# Shaping a minibinder against a Paenibacillaceae cell division protein

The surface this binder covers, on a cell division protein from Paenibacillaceae, is a stretch of helix and the loops beside it. The binder is a 63-residue miniprotein with three helices.

Target sequence, possibly one domain of the protein: MITVKTHIEISAPIQVCFDLSRDIEIHTQTVWKHTKEKAIMGITTGLIGSGQTVTFEATHFLVRQRLTSKITDYKEPYIFVDEMQKGAFKSLRHVHEFKQIDGKTLMTDTLNFEAPFGIIGKAVERLILKKYMKKFLEHRNYQLKKLAEEHVKAAREDTNF

Starting binder: DDDEEYEELEALIEEAARKAGASPELVYRAKELLRRFFFDEDFDFFEDIEEFLEILERIARAQ

The two are predicted to dock like this:
């Protein structure tokens, strides 16, 4: 079992961060462009909610892969969990947590997964995949932060005639 | 932390390469790609990942 945990502070309301994190179109905008990720089945646009599924098709490690995730736990706007139903990993569980702190949102991502194996040994594969997934989450979360903060700025300008 | 994980992985690669009798050039290239993977923000997975995985596979097979 490999665990990656990341934190990022976002200057936006908790509901904005929560909704952007479960917006399928935002997801495909915020991941690495070289993955060419797209939603192909399930909820392919808009907000995904409790019990719903999405299948993404993306390129990772030069392999075009499909991953089907289901929202298995959901308490708006504080937490949602997606769990892989079908994909390249043995298991994959992603916990998204949101806490409002001093007018900002602390977004915490915890990713638990087991690799499929093992052309290069468990220890080496574990460390490579751990670093890869950490870099992936940090990039996606930084892009989401930018979008969330731009959203708040645009909304304030619209209300100040 | 990244420094500890990098050093652990580097040591594992060096030990595996020593057991396999891997050439110094192969070991150097594996370590260079590993360092870039951990510390370069602009590491190009598309261009470099095939070479990196191939080197790791060669080292693993020699086990």

All structures and binding effects here are computed, and only experiments could confirm them. Each variant is compared with the parent sequence, the best design so far. Replacements are always in the binder, and the residues they touch belong to the target.

## 1. I49F and E50R

The starting binder has no reliably modelled position on the target, so neither I49 nor E50, in helix 3, has known partners. What do an aromatic ring and a reversed charge do here?

The predicted effect is neutral. The binder's placement stays uncertain, leaving no contacts to interpret, and the parent sequence stands.

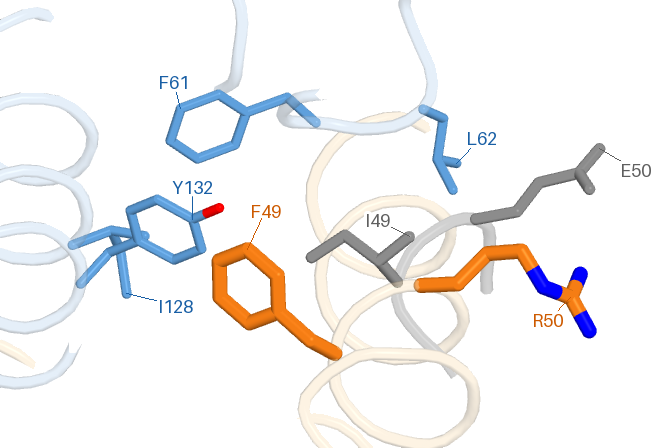
I49F and E50R near target F61, L62, I128 and Y132, with old side chains gray, new ones orange and target residues blue, as in all close-ups. Each close-up shows one of several predicted models, with close polar atoms joined by dashes; only those that persist from model to model count as bonds in the text.

## 2. F45H and L56E

Binder F45 sits in a loop and L56 in helix 3, both without assignable contacts. What happens when these hydrophobic residues turn polar?

Again the predicted effect is neutral, and neither replacement is kept. With the docking still unresolved, this says little about either position.

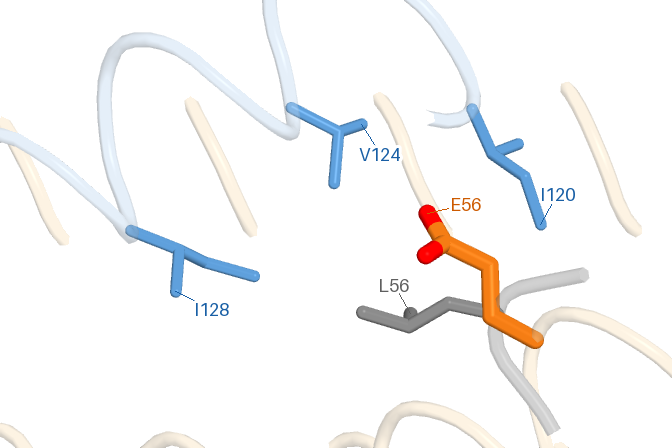
L56E near target I120, V124 and I128.

## 3. F38Y and I49N

F38, in helix 2, and I49 have no established partners. Does it matter if one gains a hydroxyl and the other becomes an amide?

The prediction is essentially unchanged. Y38 now rests against target K131 and makes a backbone hydrogen bond to it, while N49 finds no lasting contact. These interactions bring no overall advantage, so the parent sequence stays.

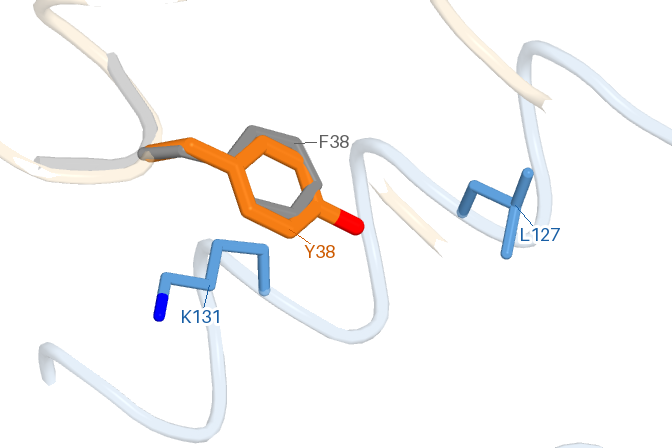
F38Y with target L127 and K131.

## 4. E8Q and F38I

Neither E8, in helix 1, nor F38 can yet be placed against the target. How does the binder fare with one less charge and a branched side chain instead of a ring?

The predicted effect is negative, and the variant is dropped. It has no dependable binding geometry either, so contacts cannot explain the decline.

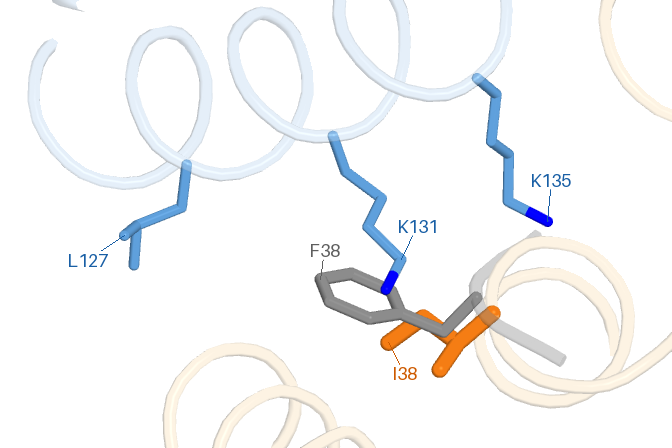
F38I near target L127, K131 and K135.

## 5. F46G and A60Y

F46 and A60 lie at opposite ends of helix 3, with no defined contacts. What follows from removing a ring at one end and adding one at the other?

The predicted effect is strongly positive, and this becomes the parent sequence. The binder now docks in a defined way: Y60 lies against target I120, G121 and V124, while G46 just grazes target H34. Glycine leaves room on a surface, so the tyrosine may anchor the helix by settling over G121. Losing the bulk of F46 could also help, and the two effects cannot be separated.

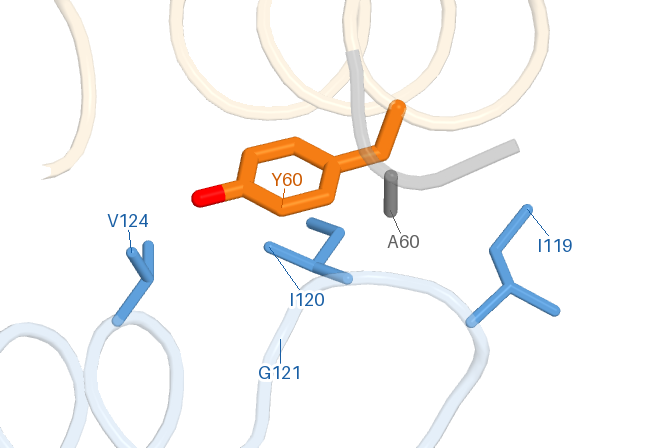
A60Y with target I119, I120, G121 and V124.

## 6. F37W and I49Y

F37, in helix 2, nestles against target I128, K131 and Y132, and I49 touches target F61. Is there room for larger aromatics at both?

A large negative effect is predicted, and the variant is discarded. The defined docking disappears. The wider indole may crowd the interface, or the tyrosine hydroxyl may be buried without a partner.

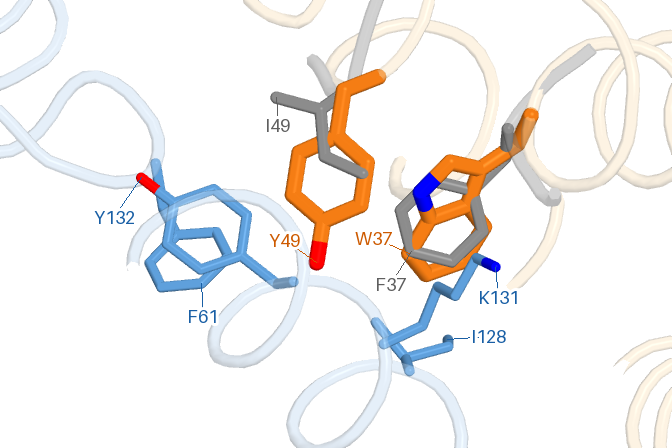
F37W and I49Y near target F61, I128, K131 and Y132.

## 7. I49L, F52Y and L53M

Along helix 3, I49 meets target F61, F52 meets I128, and L53 meets both. How does this cluster respond to three conservative replacements?

The predicted effect is strongly negative, so none is kept. L49 adds target Y132 to its contacts and Y52 retains I128, but M53 holds I128 alone and loses F61. A flexible methionine or a hydroxyl among nonpolar groups could be costly, though the modest contact changes do not explain so large a drop.

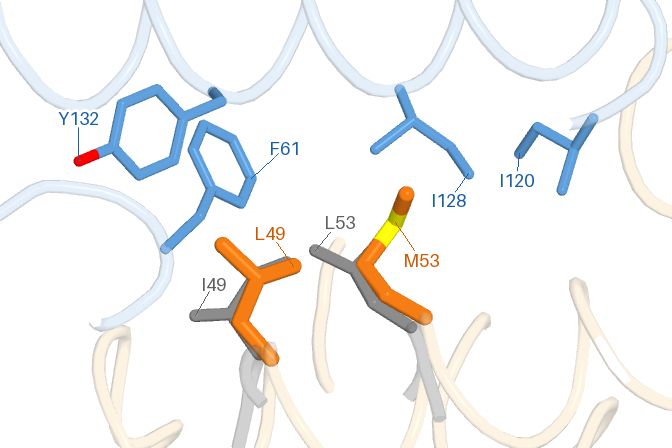
L53M and I49L with target F61, I120, I128 and Y132.

## 8. E5D and F45Y

E5, in helix 1, leans on target K130 and forms a salt bridge with it. F45 lies among target W32, Y132 and K135, with a backbone hydrogen bond to H34. What do a shorter acid and an added hydroxyl change?

Here the predicted effect is positive, and both replacements enter the parent sequence. D5 keeps the salt bridge but now packs against target L127, while Y45 keeps the same partners. Aspartate may fit more snugly, or tyrosine may suit the partly polar surroundings; the contacts do not settle which.

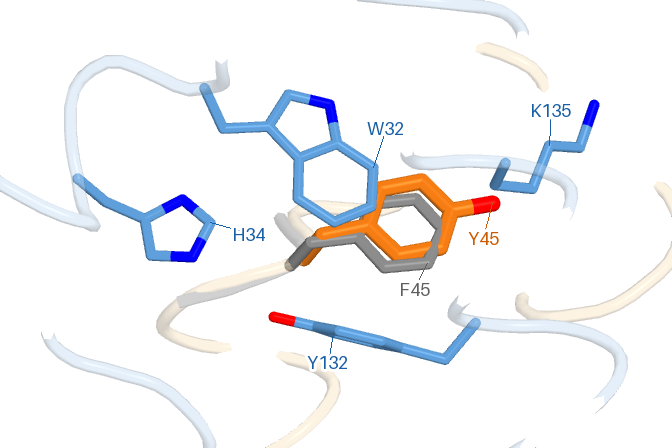
F45Y with target W32, H34, Y132 and K135.

## 9. E8S, L56V and Y60N

E8 rests on target L127, L56 on I120, and Y60 on I120, G121 and V124. What if all three shrink?

The predicted effect is sharply negative, and the parent sequence is retained. S8 only brushes target L127, V56 only brushes V124, and N60 makes no persistent contact. Lost nonpolar coverage is the likely cause, though it cannot be pinned on one position.

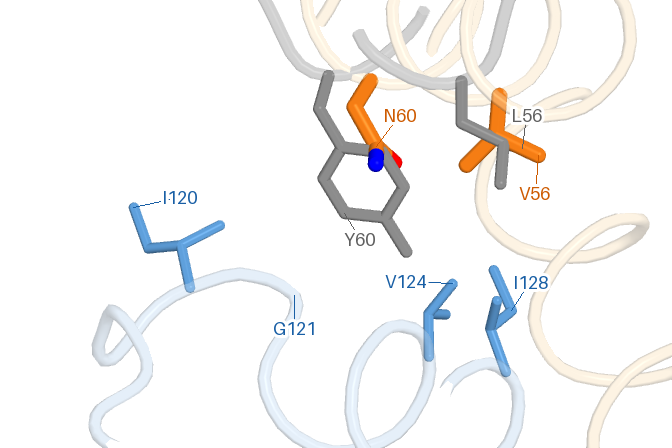
Y60N and L56V with target I120, G121, V124 and I128.

## 10. D5N and F38Y

D5 touches target L127 and pairs with K130, while F38 lies along target K131. How much difference do a neutralized acid and an extra hydroxyl make?

Hardly any: the predicted effect is neutral, and the parent sequence stays. N5 and Y38 preserve the packing, but the K130 salt bridge goes, as does one between binder D2 and target K134. Such ion pairs probably add little, since water competes for exposed charges.

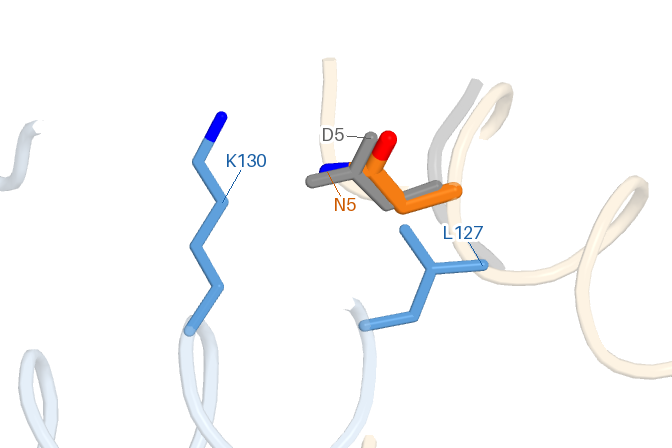
D5N with target L127 and K130.

## 11. D2Y, E8Y and I49V

D2, in helix 1, forms salt bridges with target K131 and K134. E8 touches target L127, and I49 touches F61. What comes of trading two acids for rings while shortening residue 49?

The predicted effect is negative, and the variant is set aside. Y2 loses both bridges and finds no stable partner, while Y8 and V49 keep the old contacts. Removing two negative charges near the target's lysines may hurt, as may valine's smaller surface.

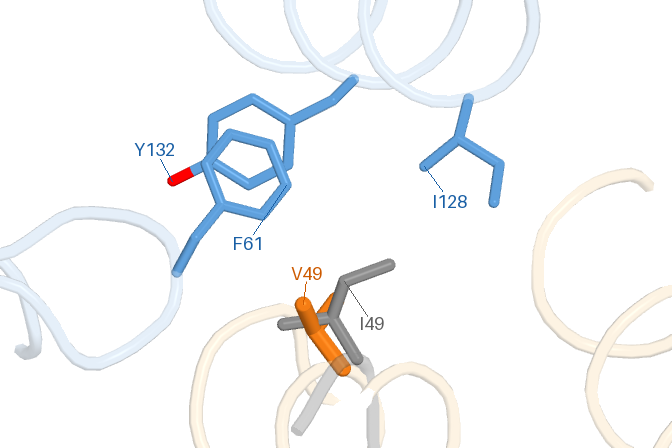
I49V with target F61, I128 and Y132.

## 12. D5E, I49L and Y60A

D5 engages target L127 and K130, I49 touches F61, and Y60 covers I120, G121 and V124. What happens when positions 5 and 60 revert and 49 becomes leucine?

The prediction shows a large negative effect, so nothing carries forward. A60 loses hold of the target. E5 keeps only its salt bridge, while L49 reaches target F61 and Y132. Elsewhere, binder D2 loses target K134 and binder F37 loses target Y132. The missing ring is a plausible cause, but I49L also appears in unfavorable variant 7.

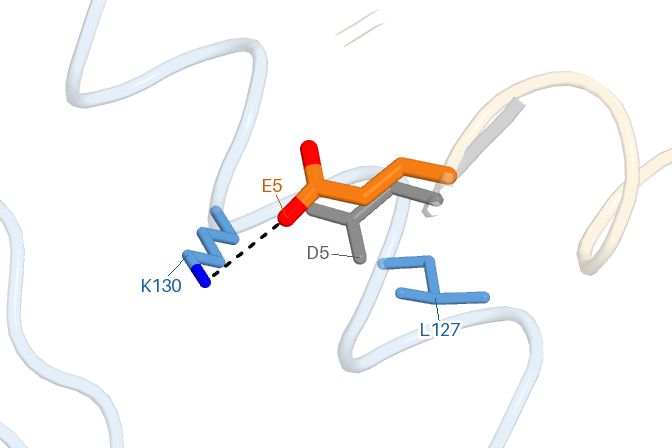
D5E with target L127 and K130.

## 13. L12M, L53Y and Y60R

L12, in helix 1, contacts target A123 and V124. L53 sits against target F61 and I128, and Y60 against I120, G121 and V124. How do methionine, tyrosine and arginine serve in their places?

The predicted effect is strongly negative, and the parent sequence holds. Yet M12 adds target L127, Y53 adds I120, and binder I49 gains target Y132. R60 packs against target I119 and I120 and hydrogen-bonds to the I119 backbone, but leaves G121 and V124. The new contacts may not make up for uncovering that patch, or Y53 may be too bulky.

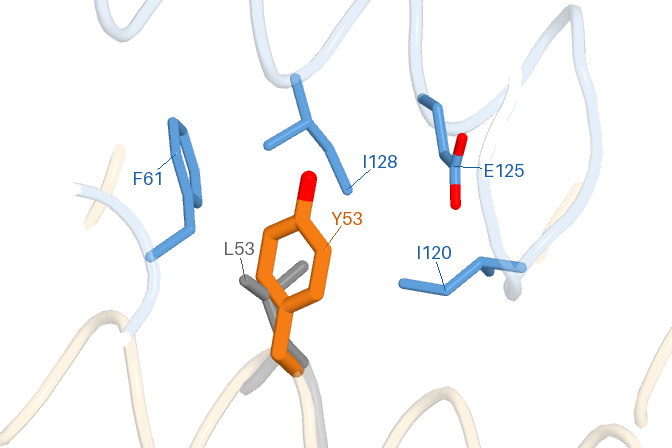
L53Y with target F61, I120, E125 and I128.

## 14. A20G, I49F and E57I

A20, in helix 1, has no regular target contact. I49 touches target F61, and E57, in helix 3, lies against I119. What results from a glycine at the first site and more nonpolar surface at the others?

A positive effect is predicted, and all three join the parent sequence. F49 spans target F61, I128 and Y132, I57 covers I119 and I120, and G20 remains off the interface. Binder L53 gives up target I128, and binder D2 gives up target K134. Better hydrophobic matching at 49, 57 or both probably outweighs those losses. I49F brings no gain in variant 1, perhaps because that binder lacks a settled position.

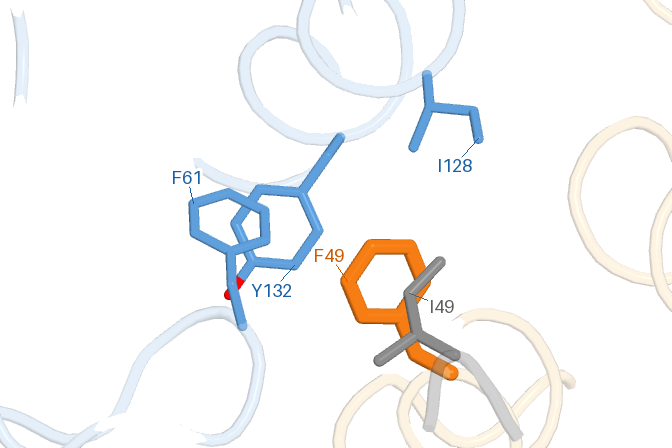
I49F with target F61, I128 and Y132.

## 15. L12A and L56I

L12 lies on target A123 and V124, and L56 on I120. Does the interface notice if one leucine is cut back and the other branches differently?

The predicted effect is neutral, leaving the parent sequence in place. A12 only skims target V124, I56 keeps I120, and binder I57 loses its contact with I120. A large side chain at 12 appears dispensable here.

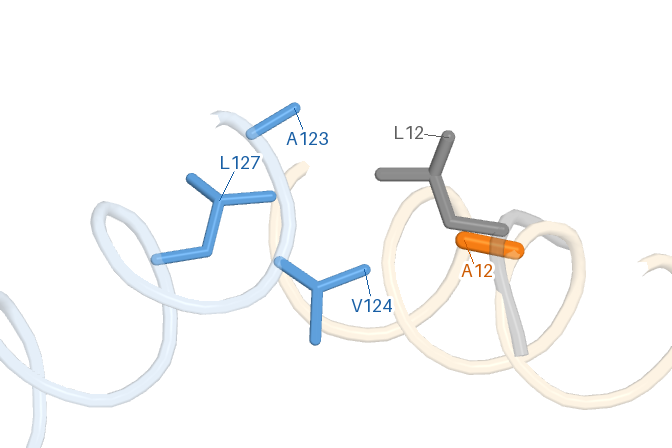
L12A with target A123, V124 and L127.

## 16. L34A and F39L

Binder L34 and F39, in helix 2, make no sustained contact with the target. What does trimming them do?

The predicted effect is neither positive nor negative, and the replacements are not kept. Both positions stay off the interface, but other contacts shift. Binder F38 gains target L127, E41 forms a salt bridge with target K135, and E54 meets target L62. Binder D5 loses its bridge to target K130, and L9 loses target I128. These gains and losses may offset one another.

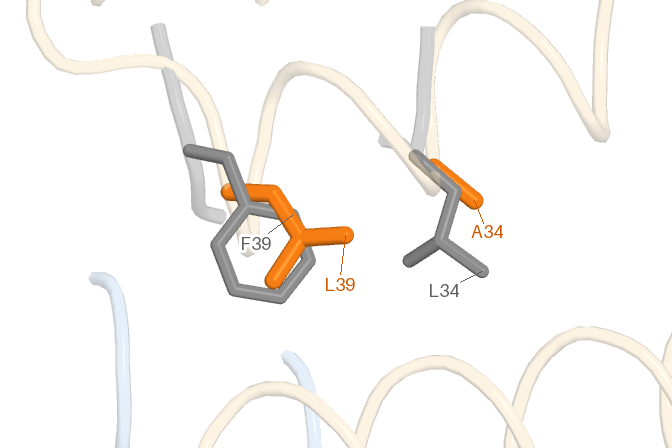
L34A and F39L, with no target residue close enough to be drawn.

## 17. L12A, L34A and F39L

L12 touches target A123 and V124, whereas binder L34 and F39 have no steady partners. What happens when all three are reduced together?

The combination has a neutral predicted effect, so the parent sequence remains. A12 barely reaches target V124, and A34 and L39 stay clear. Binder F38 and E54 gain target L127 and L62, respectively, while D5 loses the K130 bridge and L9 loses target L127 and I128. Helix 1 seems able to shed some contacts at little cost.

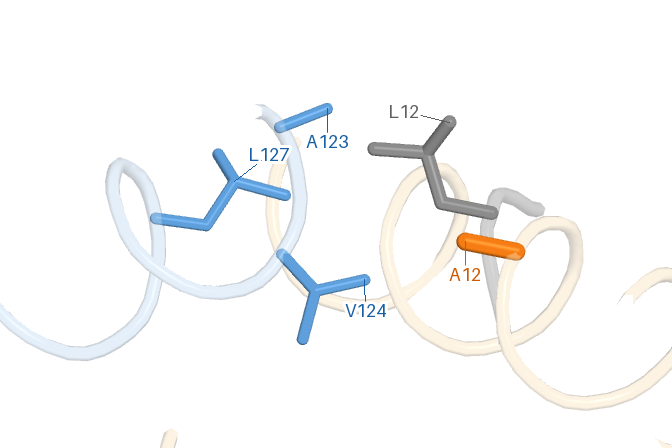
L12A with target A123, V124 and L127.

## What the target wants from a binder

The best design is variant 14, carrying E5D, A20G, F45Y, F46G, I49F, E57I and A60Y. Its predicted binding is far better than the starting binder's, with a confidently modelled interface.

Its sequence: DDDEDYEELEALIEEAARKGGASPELVYRAKELLRRFFFDEDFDYGEDFEEFLEILIRIYRAQ

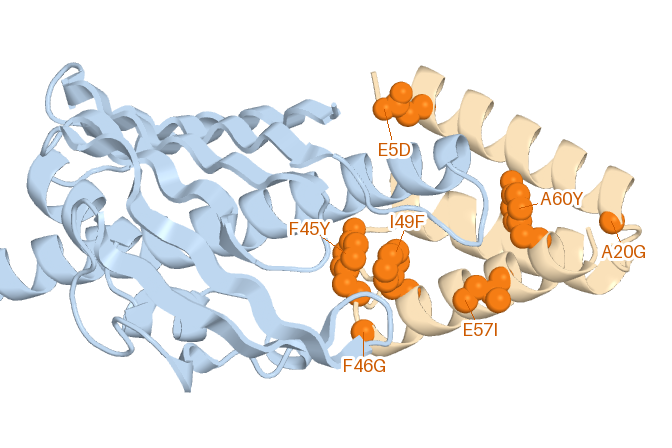
The whole final complex, with the target pale blue, the binder pale orange and side chains that differ from the start as orange spheres.

The predictions favor a broad hydrophobic face along helix 3. Binder Y60 covers target I120, G121 and V124, and every variant that removes it fares far worse, though always with other replacements. Nonpolar residues at 56 and 57 cover target I119 and I120 between them. F49, F52 and L53 together meet target F61, L62, I128 and Y132. The favored design also has phenylalanine at 37, glycine at 46, and tyrosine at 45, against target W32, Y132 and K135.

Helix 1 looks more forgiving. Binder L9 and L12 lie along the target helix, but 12 tolerates alanine. Acids at 2 and 5 complement target K131 and K130, although the K130 bridge appears expendable.

The predictions argue against small or charged residues at 60, and against the combinations that enlarge 37 and 49 together or swap leucine out of 53. They favor well-fitted nonpolar side chains over simply adding bulk or contacts.